The target was a DNA-binding MarR family transcriptional regulator from Actinomycetes.

Target sequence: MTAINTRKRRDSEAMDVECGQGFEMLEPDEQDTWDALAYLLIRLPAVLDARMQRDAGISHFEFMVLATLIRSPERTRRMSEVADLIASSLTRLSNAAGRLEGKGWITRRPDPADGRYTLAELTSEGAGKVIEAAPAYTDEVRRSVFSPLTKGQQKQAGEISRRILSVIDPDGACAQGRLPSLPAHTAE

Starting binder sequence: GAEIMRLFARLQAIDRRIRALERRADALRARGLGGSPETKGIVRKLPQLSSLYDRVQTEIDRAVWAS

Here is the predicted structure of the unmutated complex.
Amino acid sequence: MTAINTRKRRDSEAMDVECGQGFEMLEPDEQDTWDALAYLLIRLPAVLDARMQRDAGISHFEFMVLATLIRSPERTRRMSEVADLIASSLTRLSNAAGRLEGKGWITRRPDPADGRYTLAELTSEGAGKVIEAAPAYTDEVRRSVFSPLTKGQQKQAGEISRRILSVIDPDGACAQGRLPSLPAHTAE
Amino acid sequence: GAEIMRLFARLQAIDRRIRALERRADALRARGLGGSPETKGIVRKLPQLSSLYDRVQTEIDRAVWAS
Repeated sequence: MTAINTRKRRDSEAMDVECGQGFEMLEPDEQDTWDALAYLLIRLPAVLDARMQRDAGISHFEFMVLATLIRSPERTRRMSEVADLIASSLTRLSNAAGRLEGKGWITRRPDPADGRYTLAELTSEGAGKVIEAAPAYTDEVRRSVFSPLTKGQQKQAGEISRRILSVIDPDGACAQGRLPSLPAHTAE
Repeated sequence: GAEIMRLFARLQAIDRRIRALERRADALRARGLGGSPETKGIVRKLPQLSSLYDRVQTEIDRAVWAS
């Protein structure tokens, strides 16, 4: 009857496992799917950014800002709304906006309706930049995302994305039809 | 692989911290404390975190490009 006495230190380790490590709740096939999805979410933005920097001379994030504005009424929108549409913090957006303003592609001004808000407006030069850059973006999306998928898989990818977003962002852009069109919409 | 995952986790942590500080600053301003030392400290810290975010993103881009 010595087995019980020899477990004192091991009981302490067992408690650490239960308390300190948590536990995995995903089934094996769920884990496999999640690993693929999580890695895709890391790799795809980086691939897009590398392509945009190489062929258009701007980051993927900067392109998204300009593309959101070109689709906005009068190419103008509150900074807070741009941040929501591109799923960014306002601080990250403001930092990028400073660079874009320095290039003459946007301007910023207080919202005359409520001075607590800042409007960002796309300039003619900025609109020209979006139009120039859009082919590289479209080509990379086609190459990286759509070329390896059947038409059925492309439709399912859209459906899967919208279902997941309905849980994460039930009142957000997708549910309200406000997701930015990518590539950039034609100039209006 | 493991380095890209570590960098991504760091990127997400920086983003969460930025958003939390933004919410705190907004709450303080709503209480009339926009000029307080706490709010001013947050306002100074946010650009530093945004710059750090950008550097980590650049590291991720380089790691993906090199692979």

All structures, and all judgments of whether a mutation strengthened, weakened or preserved binding, were computed rather than measured.

## Variant 1: position 8

The binder was mutated from F to H at position 8, in its first helix, where the phenyl ring had rested against target I42. The predicted affinity conferred by this mutation exceeded that of the starting design, and H8 was carried forward.

The histidine lay against the same I42. A smaller, more polar ring may have suited the surroundings better while still covering the isoleucine, but the contacts alone did not explain the gain.

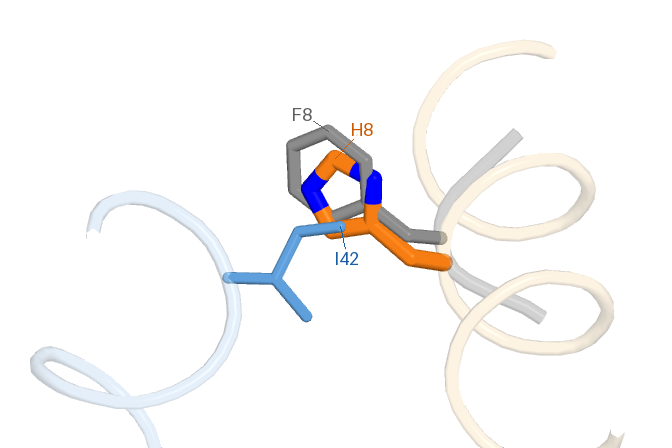
F to H at position 8 beside target I42, with the old side chain in gray, the new one in orange and the target residue in blue. Throughout, dashed lines are the polar contacts of just the one model drawn; the discussion ignores those that don't recur across predictions.

## Variant 2: positions 57 and 60

Two mutations were made in the binder's second helix, Q to N at position 57 and I to E at position 60. Q57 had only grazed target D49, and I60 had only grazed target A46. Against the best design so far, the pair was predicted to leave a much poorer binder, and it was dropped.

The variant could not be placed reliably on the target. A new carboxylate near target A46 and the acidic D49 may have been unfavorable, though its effect could not be separated from that of the shortened amide.

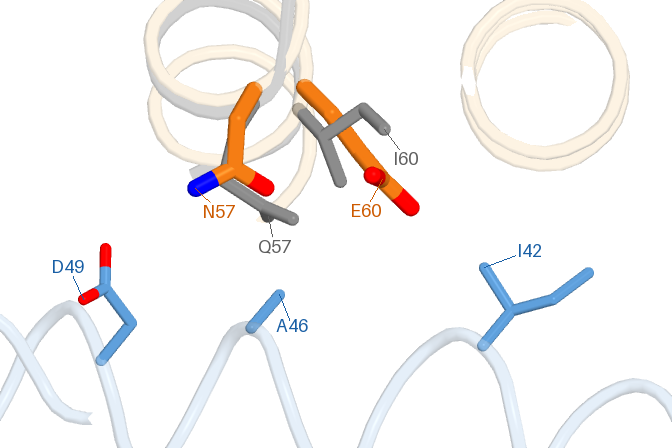
Q to N at position 57 and I to E at position 60, laid onto the earlier design's pose, with target I42, A46 and D49.

## Variant 3: position 5

The mutation was M to S at position 5, in the first helix, where methionine had nestled against target Y39 and I42. The variant's computed affinity for the target, compared with that of the best design so far, was far lower. M5 stayed.

No trustworthy bound arrangement emerged. Serine is short and polar, and it probably could not cover the aromatic and aliphatic surface that the long, nonpolar methionine had reached.

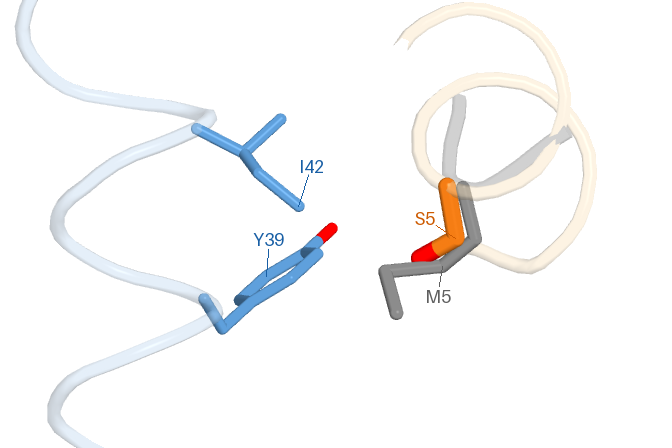
M to S at position 5, laid onto the earlier design's pose, with target Y39 and I42.

## Variant 4: position 19

R to A at position 19 replaced a first-helix arginine that had hydrogen-bonded to the backbone of target A87 and leaned on S89. In the prediction, this variant behaved as a severely compromised binder relative to the best design so far, so R19 was retained.

Its position on the target was uncertain. Alanine has neither the reach nor the side-chain hydrogen-bond donors of arginine, so the binder likely lost a hold on this target loop.

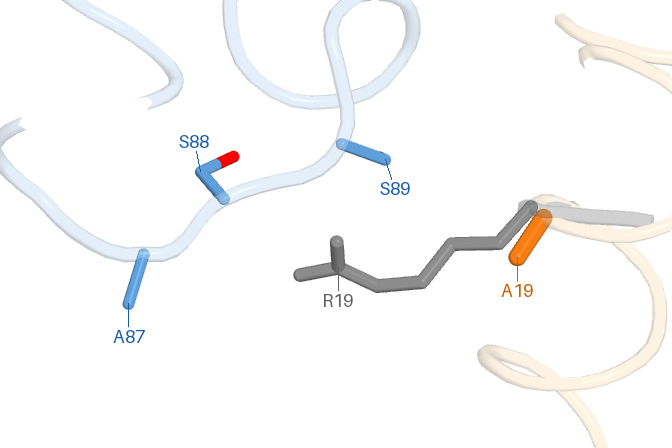
R to A at position 19, laid onto the earlier design's pose, with target A87, S88 and S89.

## Variant 5: position 64

The binder was changed by V to E at position 64, near the end of the second helix, where valine had sat against target R43 and A46. What followed for predicted binding was a large impairment compared with the best design so far, and the mutation was discarded.

The modelled complex was too uncertain to read. Glutamate might in principle have paired with target R43, but the cost of putting a charge against the methyl group of A46 plausibly outweighed any such attraction.

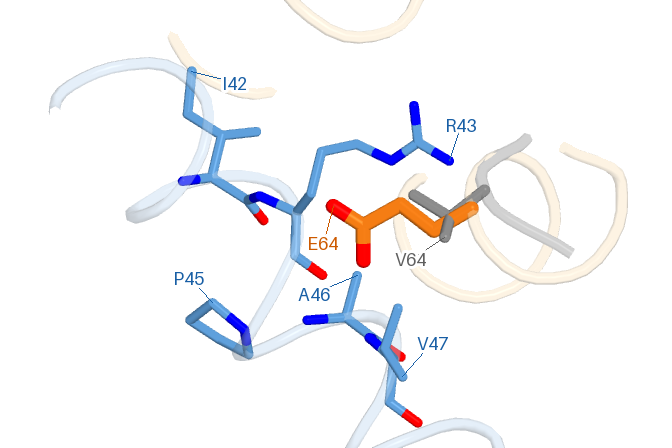
V to E at position 64, laid onto the earlier design's pose, with target R43, A46, V47 and their neighbors.

## Variant 6: positions 46 and 50

This variant combined L to T at position 46 with S to Q at position 50, both in the second helix. L46 had lain against target T91, while S50 had touched and hydrogen-bonded to target N95. The modelled affinity conferred by the pair trailed that of the best design so far by a wide margin. Neither mutation was kept.

No dependable binding mode was found. Threonine may have supplied less nonpolar contact and less helix stability than leucine, or glutamine may have crowded target N95.

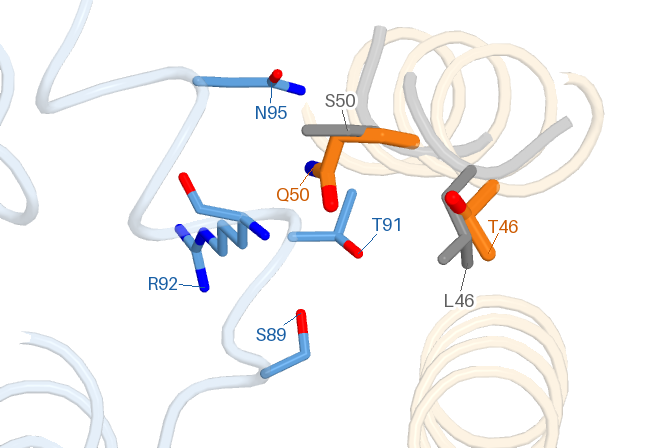
L to T at position 46 and S to Q at position 50, with target S89, T91, R92 and N95.

## Variant 7: position 61

D to S at position 61 replaced a second-helix aspartate that had pressed against target D49, a residue of the same charge. Against the best design so far, the mutation was predicted to yield a better binder, and S61 was carried forward.

The serine hydrogen-bonded to target D49 and fitted against both that residue and target A50. The gain probably came from exchanging repulsion between carboxylates for a small, neutral hydroxyl able to donate to the target's acid.

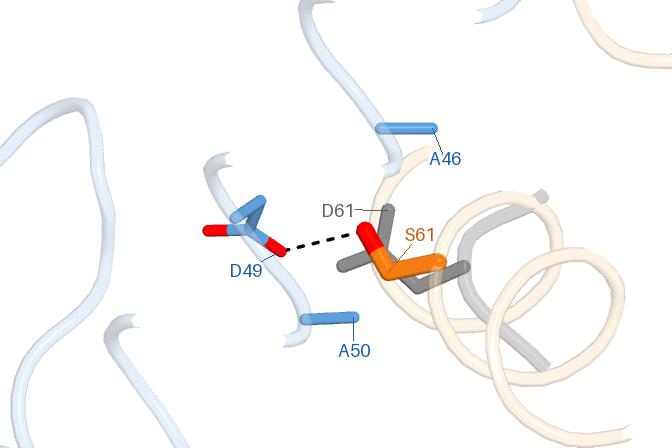
D to S at position 61, with target A46, D49 and A50.

## Variant 8: position 64

The mutation was V to W at position 64. In the best design so far, this valine contacted target A46 and V47. The variant's expected affinity for the target, compared with that design's, was much lower, and V64 remained.

The prediction gave no clear placement for the binder. Tryptophan is largely hydrophobic, but its rigid double ring was probably too bulky for a spot where the binder and target helices came close together.

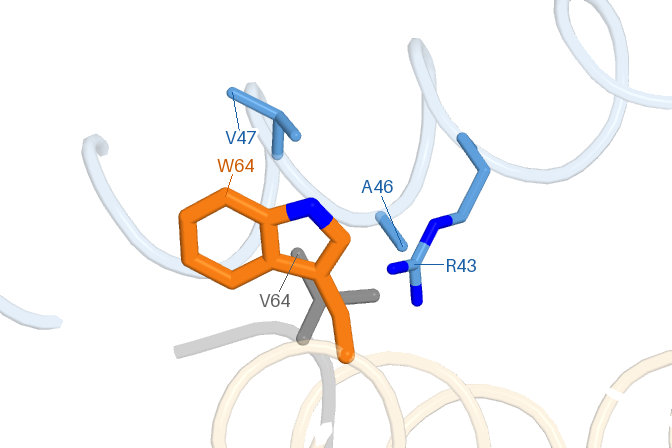
V to W at position 64, with target R43, A46 and V47.

## Variant 9: positions 46 and 53

L to I at position 46 was paired with Y to H at position 53, both in the second helix. L46 had by then only brushed target T91, whereas Y53 had lain along target R92 and hydrogen-bonded to it. The variant behaved computationally as a badly compromised binder next to the best design so far and was set aside.

Its contacts could not be assigned with confidence. The smaller histidine may have failed to reproduce tyrosine's fit with the arginine, although the β-branched isoleucine could also have contributed.

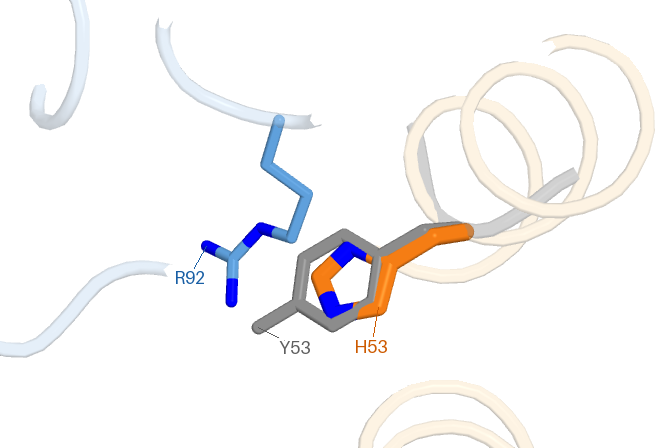
Y to H at position 53, with target R92.

## Variant 10: positions 53 and 60

The binder was changed by Y to M at position 53 and I to K at position 60. The tyrosine had held target R92 through close contact and a hydrogen bond, and the isoleucine had skimmed target A46. The predicted consequence for binding was severe impairment relative to the best design so far, which stayed unchanged.

No credible complex resulted. Methionine lacks the ring and hydroxyl that suit an arginine partner, and lysine brought a charge close to a nonpolar target residue. Either could have been responsible.

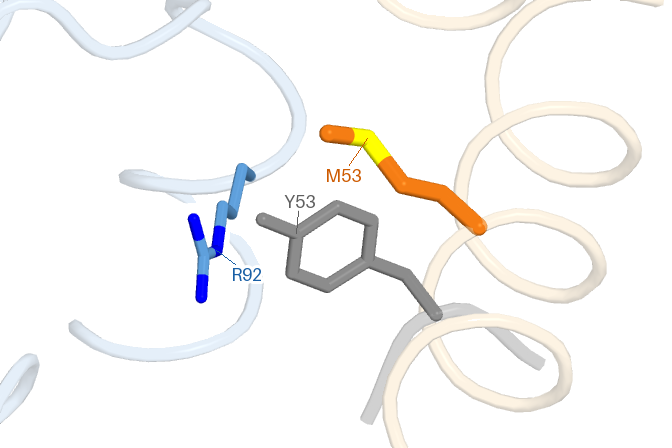
Y to M at position 53, with target R92.

## Variant 11: positions 47 and 58

P to Q at position 47 and T to D at position 58 were made together in the second helix. P47 had made glancing contact with target T91 and N95, and T58 had no consistent partner. The computed affinity conferred by these mutations trailed that of the best design so far, and both were dropped.

Q47 made no lasting contact. D58 hydrogen-bonded to target Q53 but also sat near target D49. That repulsion may have outweighed the new bond, in line with the result at position 61, though replacing the proline could also have mattered.

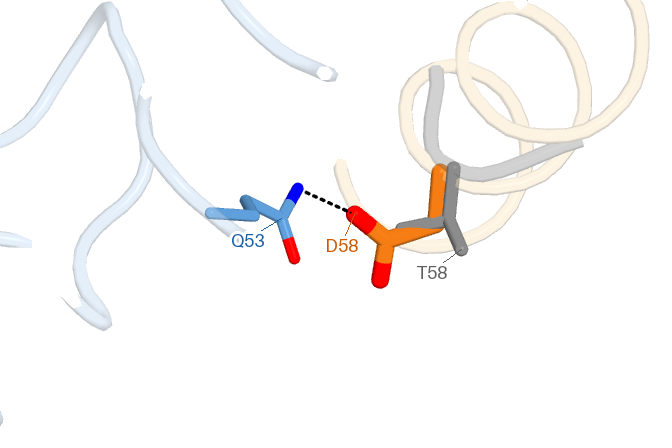
T to D at position 58, with target Q53.

## Variant 12: position 19

R to Q at position 19 replaced the arginine that had reached the backbone of target A87 and rested on S89. Against the best design so far, the mutation was predicted to leave a poorer binder, so R19 was kept.

Glutamine formed no persistent contact with the target, and binder E22 lost its hydrogen bond to the backbone of target L90. Together with the alanine variant, this suggested that arginine's length or charge helped seat the first helix at the target loop.

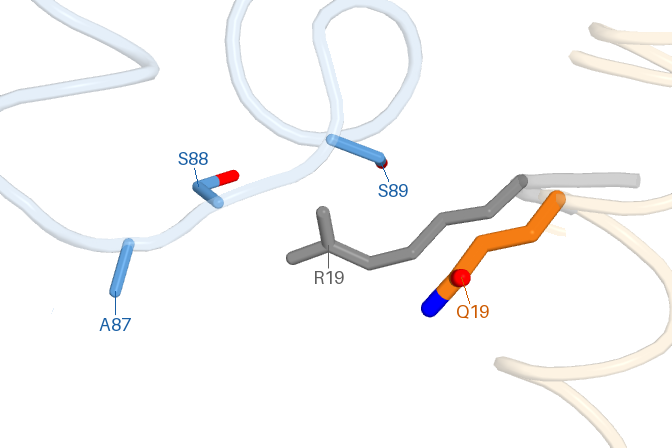
R to Q at position 19, with target A87, S88 and S89.

## Variant 13: position 64

The mutation was V to M at position 64, where valine had been tucked against target A46 and V47. The variant's modelled affinity, compared with that of the best design so far, was lower, and it was not taken forward.

Methionine contacted target R43 and A46 but not V47, while binder W65 gained a hydrogen bond to the backbone of target A50. Considered alongside glutamate and tryptophan, the result implied that this site preferred a side chain both compact and nonpolar.

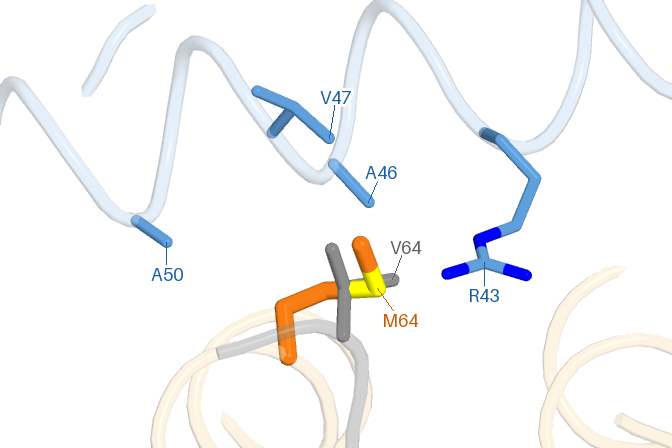
V to M at position 64, with target R43, A46, V47 and A50.

## Variant 14: position 50

S to A at position 50 replaced a serine that had sat against target N95 and hydrogen-bonded to it. In the prediction, this variant behaved as an improved binder over the best design so far, and the alanine was carried forward.

Binder A50 gave up the hydrogen bond and fitted against both target T91 and N95. Alanine favors helices and has no hydroxyl to strip of water, so a snug methyl group may have been worth more here than the polar bond.

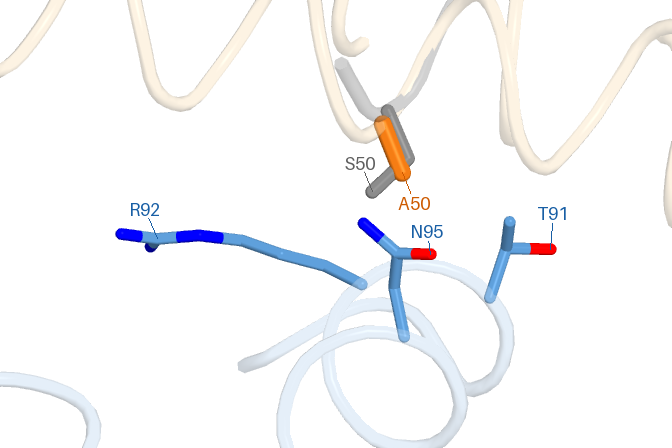
S to A at position 50, with target T91, R92 and N95.

## Variant 15: position 22

The binder was changed by E to N at position 22, in the first helix. The glutamate had hydrogen-bonded to the backbone of target L90 and T91 and to the T91 side chain. What followed for computed binding was impairment relative to the best design so far, and E22 stayed.

Asparagine kept only the bond to the T91 side chain, and binder R19 lost contact with target S89. Backbone NH groups at the start of a helix welcome a carboxylate, and the shorter, neutral asparagine probably could not cap this target helix as glutamate had.

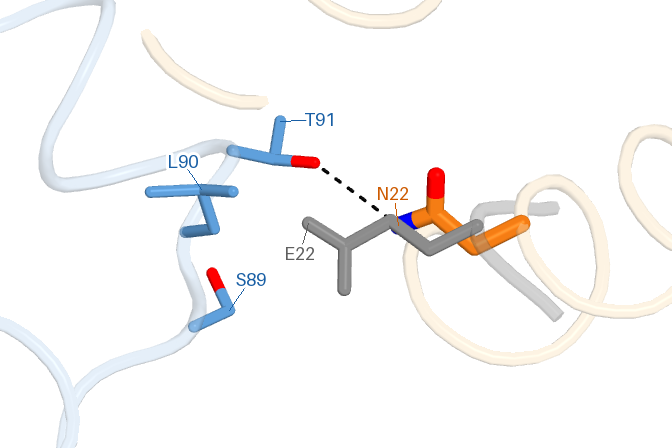
E to N at position 22, with target S89, L90 and T91.

## Variant 16: position 27

A to E at position 27 altered a first-helix residue with no regular target contact. The predicted affinity conferred by this mutation roughly equaled that of the best design so far, which kept A27.

The glutamate found no partner on the target either. It presumably lay too far from the interface for its size or charge to matter.

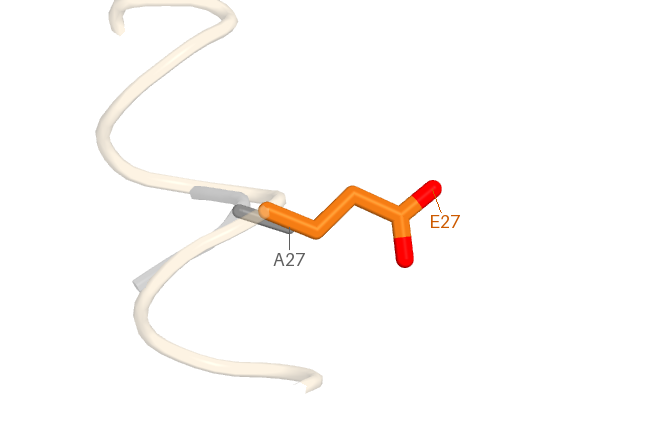
A to E at position 27, with no target residue close enough to be drawn.

## Variant 17: positions 60 and 65

I to H at position 60 was combined with W to A at position 65, both in the second helix. I60 had lightly touched target A46, and W65 had just reached target A50 and R54. Against the best design so far, the pair was predicted to give a better binder, and both mutations were kept.

H60 brushed target I42 and A46, and A65 brushed target A50. Elsewhere, binder D54 lost a salt bridge with target R92, and binder V64 lost contact with target V47. Shedding large, poorly buried hydrophobic groups may have helped, but the contacts did not explain the gain, and neither mutation was tested alone.

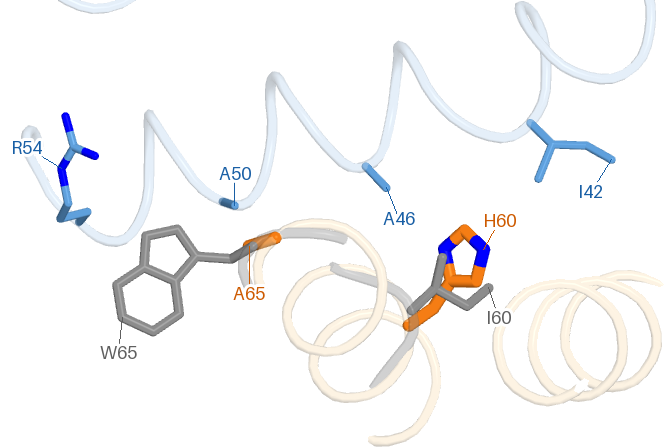
I to H at position 60 and W to A at position 65, with target I42, A46, A50 and R54.

## The best design

Variant 17 ranked highest, with a confidently modelled interface and predicted binding far better than that of the starting design. It carried F to H at position 8, S to A at position 50, I to H at position 60, D to S at position 61 and W to A at position 65.

Final binder sequence: GAEIMRLHARLQAIDRRIRALERRADALRARGLGGSPETKGIVRKLPQLASLYDRVQTEHSRAVAAS

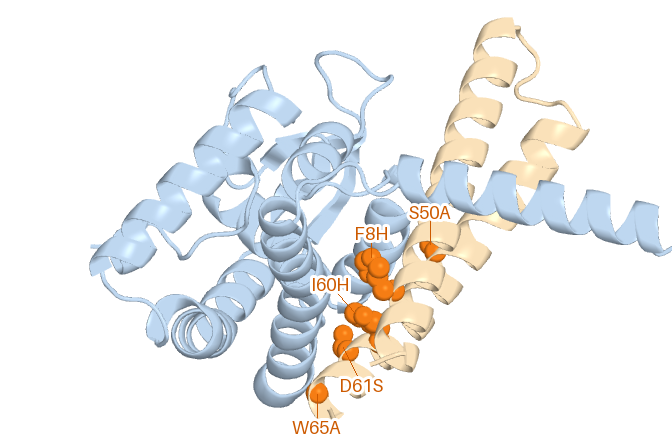
The whole final complex, with the target in pale blue, the binder in pale orange and the side chains that differ from the start as orange spheres.

## What this target wants from a binder

On the binder's first helix, the predictions favored a long nonpolar side chain at position 5 against target Y39 and I42, with histidine preferred to phenylalanine at position 8. They also favored arginine at position 19 to reach the target loop around S89, and glutamate at position 22 to bond with the backbone of target L90 and T91.

On the second helix, they favored small side chains: alanine at position 50 against target T91 and N95, serine at position 61 as a neutral partner for target D49, and valine at position 64 against target R43 and A46. Binder Y53 against target R92 appeared worth keeping, though it was only mutated alongside other residues. Binder D54 hydrogen-bonded to target N95 and formed a salt bridge with target R99, but was never varied.

The predictions argued against acidic side chains near target D49, shorter ones at binder positions 5, 19 and 22, and charged or larger ones at position 64. An extra hydrogen bond did not by itself secure better predicted binding, which seemed to depend more on matching each side chain's size and charge to the target surface it faced.